The target was the glycine cleavage system H protein from a Planctomycetota bacterium, and the binder was an antibody Fv.

Target sequence: MGRPDGYRYLKTHEWARVEGEFTYIGLSDYAIRHLSDLVFLDLPDVGQDIMQNEPVGEIESVKAVSDLYAPMTGEVVERNDRLIEELETLKKDPWNEGWMLKVRMEKPSEFDNLLDDAAYQRVVDSSE

Starting design: VH: EVQLVQSGAEVKKPGASVKVSCKASGYTFADSLMYWVRQAPGQGLEWIGEIDPGEGTKNFNEKFKSRATLTVDTSTSTAYLELSSLRSEDTAVYYCARDNAYFYWGQGTLVTVSS VL: DIQMTQSPSSLSASVGDRVTITCKASQNSRKFVAWFQQKPGKAPKGLIYSSKKLDSGVPSRFSGSGSGTDFTLTISSLQPEDFATYYCQQLNSYPLTFGQGTKVEIK

Every structure here was computed, and every change in binding is a model's prediction rather than a measurement. Binder residues carry H: or L: and are numbered sequentially along each chain; target residues have no prefix.

The starting design sat against the target's C-terminal helices. Arg122 formed salt bridges with H:Glu50 and H:Asp99, hydrogen-bonded to L:Tyr94 and the L:Leu91 backbone, and packed against L:Leu96. In CDR-H3, H:Arg98 and H:Asn100 hydrogen-bonded along the stretch from Asp112 to Asp116. CDR-H1 reached Lys11, Asn53 and Asn113, H:Asp52 paired with Lys11, and L:Phe32 lay over Asp117, Ala118 and Gln121.

## Step 1: H:Ser32 and L:Leu91

The variant with H:serine 32 to isoleucine and L:leucine 91 to tyrosine was predicted to bind far worse. The serine had hydrogen-bonded to the Asn113 backbone, and the leucine's backbone to Arg122. Isoleucine lacks a hydroxyl and tyrosine adds bulk, but the model could not place the variant reliably, and this step alone could not separate their effects.

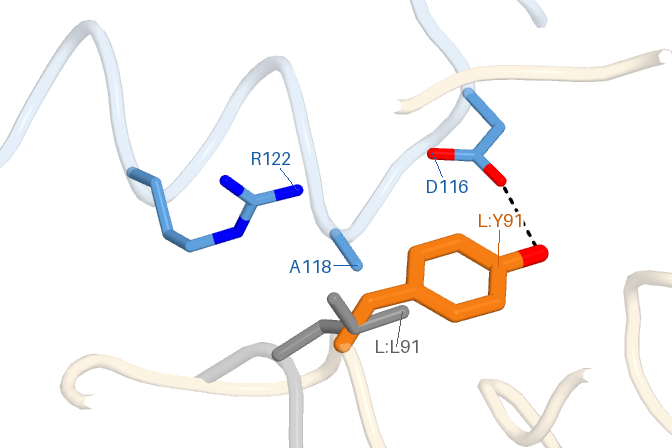
L:leucine 91 to tyrosine near Asp116, Ala118 and Arg122, with the old side chain gray, the new one orange and the target's residues blue. These views use one predicted model apiece and draw its polar contacts as dashes; the discussion ignores those that don't recur across predictions.

## Step 2: H:Asp99 and H:Ala101

According to the model, H:aspartate 99 to tyrosine with H:alanine 101 to serine likely diminished binding. The neutral tyrosine gave up the Arg122 salt bridge and found no lasting partner. The serine kept the backbone hydrogen bond to Asp116 but lost the one to Arg8. H:Glu50 also let go of Arg122. New contacts from H:Tyr35 to Arg122 and H:Glu55 to Lys11 apparently did not compensate.

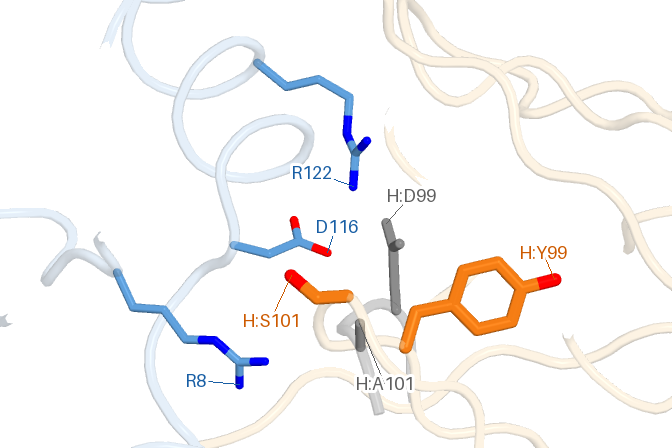
H:aspartate 99 to tyrosine and H:alanine 101 to serine, with Arg8, Asp116 and Arg122.

## Step 3: H:Asp31 and L:Leu96

My read on H:aspartate 31 to glutamate with L:leucine 96 to serine was a large predicted loss in affinity. The aspartate had hydrogen-bonded to Asn53, and the leucine had packed against Arg122. No trustworthy arrangement emerged. A small, polar serine could leave the arginine unsupported, though either mutation might have been responsible.

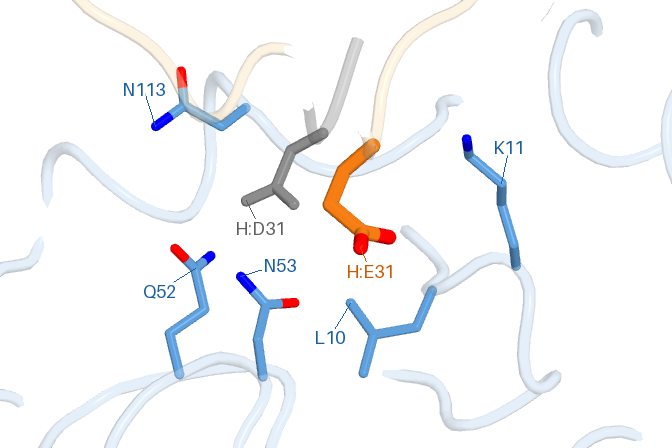
H:aspartate 31 to glutamate, with Leu10, Lys11, Gln52, Asn53 and Asn113.

## Step 4: H:Tyr102

The H:tyrosine 102 to glutamate variant was expected to bind about as well as the parent. The ring had rested on Asp112, whereas glutamate, sharing that residue's charge, made no consistent contact. H:Ala101 lost its bond to Arg8, while L:Lys53 gained a salt bridge with Asp5. These changes may have cancelled, and the parent stayed.

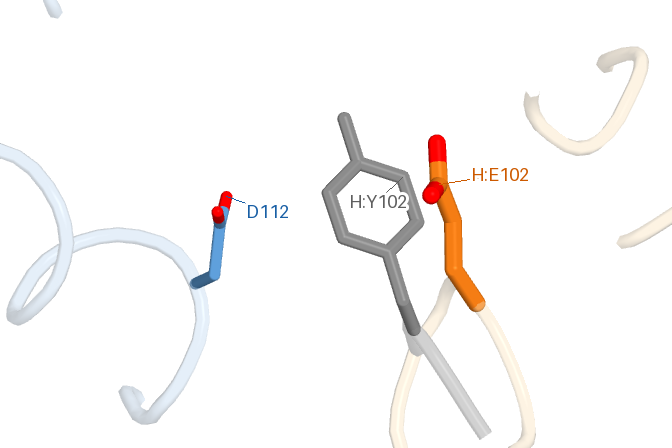
H:tyrosine 102 to glutamate beside Asp112.

## Step 5: H:Tyr27 and L:Tyr49

In the model, H:tyrosine 27 to methionine with L:tyrosine 49 to leucine likely weakened binding. H:Tyr27 had packed against Asn113, and the framework residue L:Tyr49 had grazed Arg8. Neither replacement held on to the target. H:Ser32 and H:Asn100 also lost hydrogen bonds to the target backbone, which perhaps outweighed new packing on Leu115.

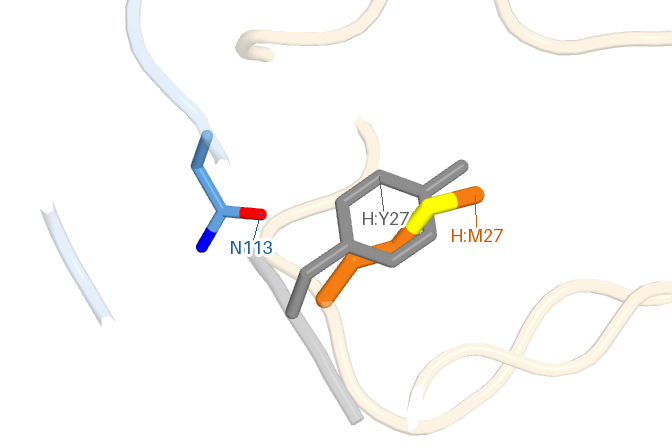
H:tyrosine 27 to methionine beside Asn113.

## Step 6: H:Leu33

I read H:leucine 33 to tryptophan as a steep drop in predicted affinity. This CDR-H1 leucine had only brushed Ala119 and Arg122, yet with tryptophan the complex could not be modelled convincingly. There was probably too little room against the helix for so large a ring.

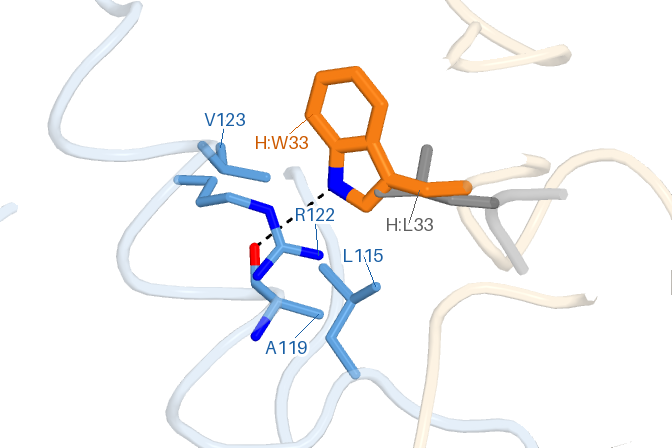
H:leucine 33 to tryptophan, with Leu115, Ala119, Arg122 and Val123.

## Step 7: L:Leu91

The variant with only L:leucine 91 to tyrosine was computed to bind far worse. The parent's backbone hydrogen bond to Arg122 gave way to an uncertain placement, possibly because the ring crowded CDR-L3 against the helix. This mutation was enough to account for step 1, leaving the effect of H:Ile32 unknown.

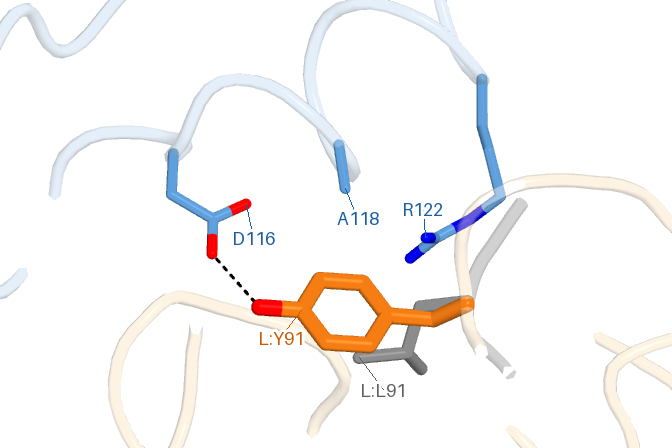
L:leucine 91 to tyrosine, with Asp116, Ala118 and Arg122.

## Step 8: H:Ala30

By the model's account, H:alanine 30 to threonine likely enhanced binding, and the variant became the parent. The alanine's backbone had hydrogen-bonded to Lys11, while the threonine made only glancing contact. The contacts did not explain the gain, though a branched side chain might have steadied CDR-H1.

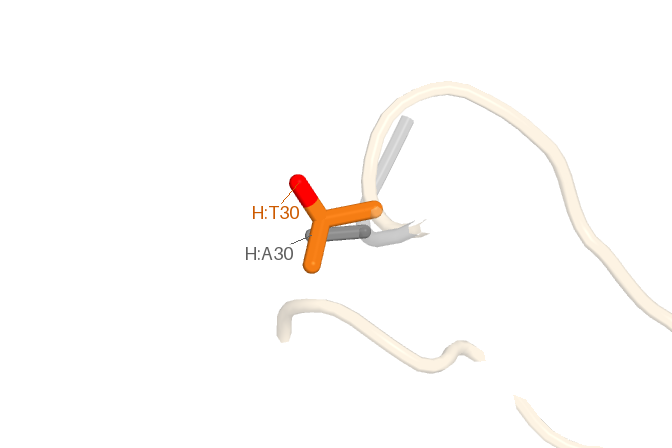
H:alanine 30 to threonine, with no target residue close enough to be drawn.

## Step 9: H:Glu50 and L:Leu91

My reading of H:glutamate 50 to aspartate with L:leucine 91 to glutamate was a severe loss in expected affinity. Both original residues had held Arg122, and the variant had no dependable fit. An extra acid might seem to suit arginine, but it could have repelled the acids already there, while the shorter aspartate could have fallen out of reach.

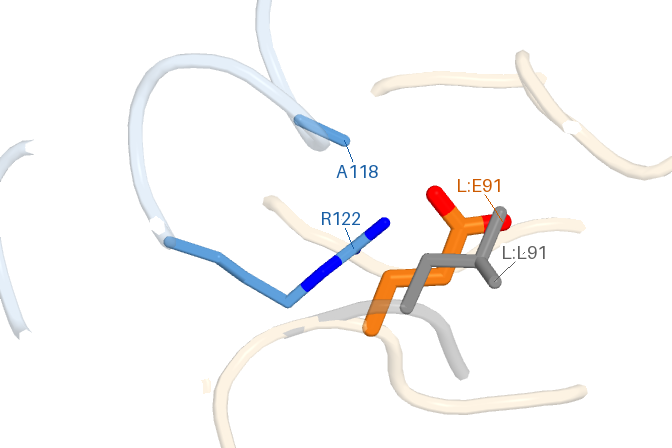
L:leucine 91 to glutamate, with Ala118 and Arg122.

## Step 10: H:Ala101

The H:alanine 101 to glycine variant was predicted to bind better and became the parent. Glycine kept the backbone hydrogen bonds to Arg8 and Asp116, and H:Asp31 stopped packing against Asn113. No new contact accounted for the improvement. Removing the methyl group may have let CDR-H3 settle with less strain.

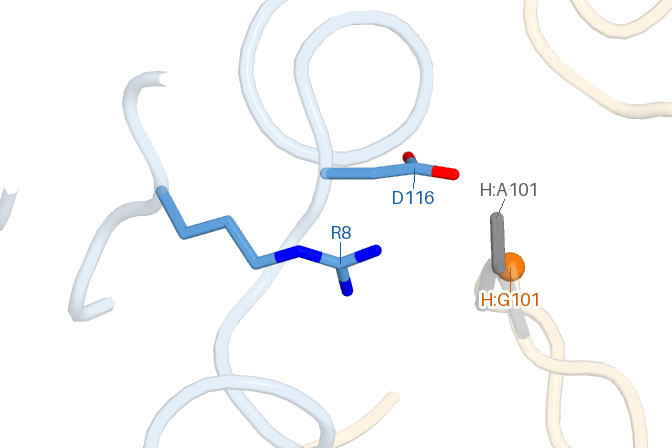
H:alanine 101 to glycine, with Arg8 and Asp116.

## Step 11: L:Leu91

The model indicated that L:leucine 91 to serine likely cut binding sharply. The backbone hydrogen bond to Arg122 disappeared, and serine merely skimmed Ala118 and Arg122. H:Asp31 lost a hydrogen bond to Gln52, and H:Arg98 its bond to the Asp112 backbone. Larger, charged and smaller replacements had all accompanied heavy losses, suggesting that leucine's size and nonpolar shape held the backbone in position.

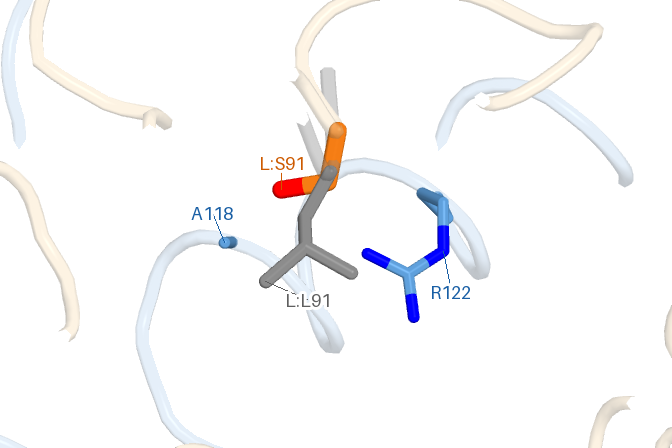
L:leucine 91 to serine, with Ala118 and Arg122.

## Step 12: H:Arg98

I took H:arginine 98 to glutamine as a probable loss in computed affinity. The shorter, neutral glutamine still hydrogen-bonded to Asn113 but no longer reached the Asp112 backbone. H:Asn100 also lost its bonds to the Asn113 and Leu114 backbone, so the arginine seemed to help align its neighbours.

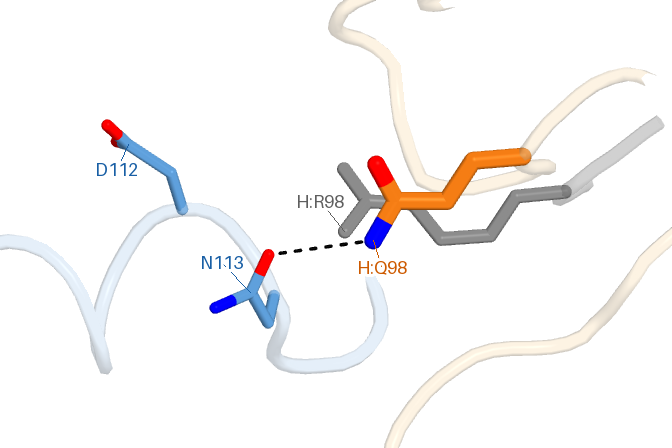
H:arginine 98 to glutamine, with Asp112 and Asn113.

## Step 13: H:Tyr102 and L:Asn92

The variant with H:tyrosine 102 to leucine and L:asparagine 92 to serine was modelled as binding better and became the parent. Leucine kept the packing on Asp112 and added Arg8, whose nonpolar stem can suit an aliphatic partner. Serine, like asparagine, only grazed Arg122 and Asp125, and L:Lys31 lost its salt bridge with Asp117. The new packing was a plausible cause, but neither mutation was tried alone.

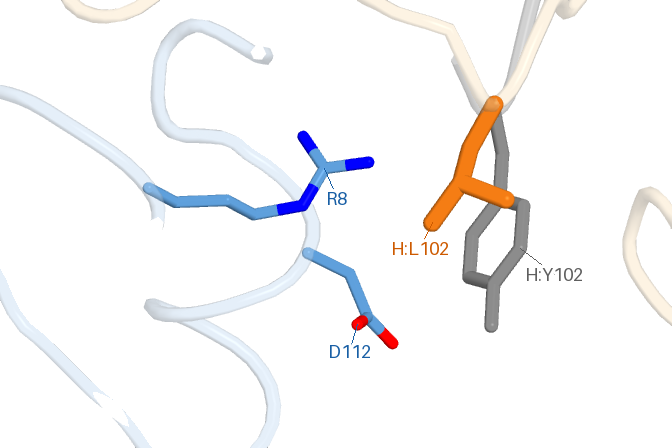
H:tyrosine 102 to leucine, with Arg8 and Asp112.

## Step 14: H:Asp99

Going by the model, H:aspartate 99 to glutamate likely diminished binding greatly. The Arg122 salt bridge survived, but the longer side chain brought its negative charge close to Asp116, which probably caused repulsion. Together with step 2, this suggested that the position needed a short acid.

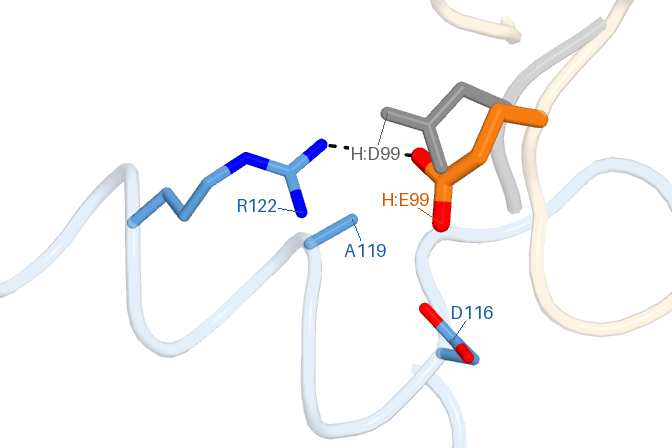
H:aspartate 99 to glutamate, with Asp116, Ala119 and Arg122.

## Step 15: H:Asp31

My read on H:aspartate 31 to glutamate alone was no real difference in predicted affinity, and the parent stayed. Hydrogen bonds to Gln52 and Asn53 gave way to packing on Asn113, while H:Ser32 traded its bond to Asn113 for one to Lys11. This tolerance pointed to L:Ser96 as the likelier problem in step 3, although the parent had since changed.

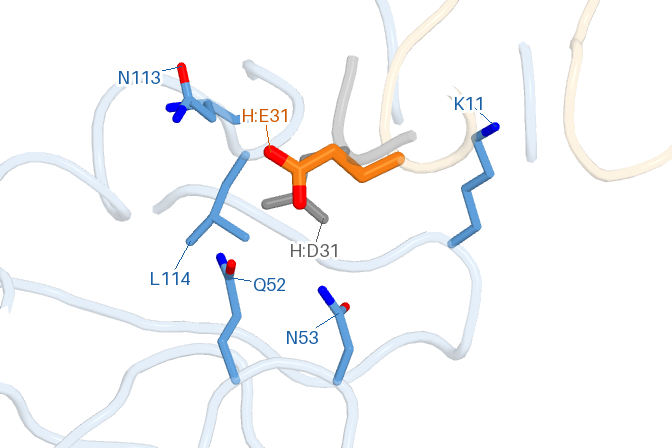
H:aspartate 31 to glutamate, with Lys11, Gln52, Asn53, Asn113 and Leu114.

## The final design

The best design came from step 13 and carried H:Thr30, H:Gly101, H:Leu102 and L:Ser92. It was predicted to bind far better than the start, with a confidently modelled interface. In that structure, the H:Thr30 backbone did hydrogen-bond to Lys11, and H:Asn100, rather than H:Gly101, bonded to Arg8.

Final sequence: VH: EVQLVQSGAEVKKPGASVKVSCKASGYTFTDSLMYWVRQAPGQGLEWIGEIDPGEGTKNFNEKFKSRATLTVDTSTSTAYLELSSLRSEDTAVYYCARDNGLFYWGQGTLVTVSS VL: DIQMTQSPSSLSASVGDRVTITCKASQNSRKFVAWFQQKPGKAPKGLIYSSKKLDSGVPSRFSGSGSGTDFTLTISSLQPEDFATYYCQQLSSYPLTFGQGTKVEIK

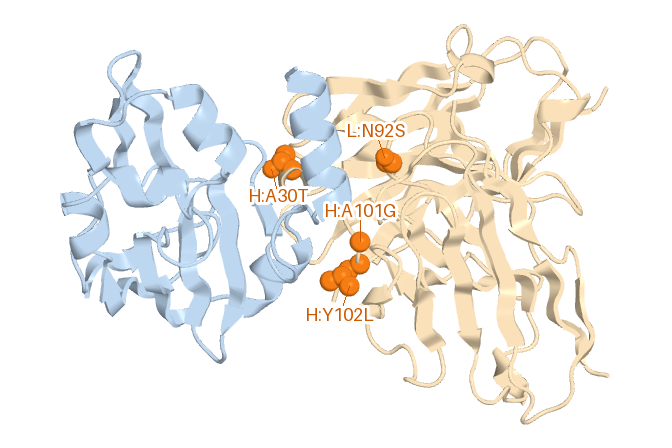
The whole final complex, with the target pale blue, the binder pale orange and the side chains that differ from the start as orange spheres.

## What this target wants

The predictions favored a close fit around Arg122: a short acid at H:99 and leucine at L:91, with H:Glu50, L:Tyr94 and L:Leu96 retained. Along Asp112 to Leu114, they favored a long hydrogen-bond donor at H:98, supported by H:Asn100, H:Ser32 and the ring of H:Tyr27. Threonine suited H:30 and glycine suited H:101. Leucine at H:102 was favored at least alongside L:Ser92, and H:31 accepted either acid.

They argued against bulky rings at H:33 or L:91, a small polar residue at L:91 and probably L:96, a shorter neutral residue at H:98, and an acid at H:99 long enough to approach Asp116.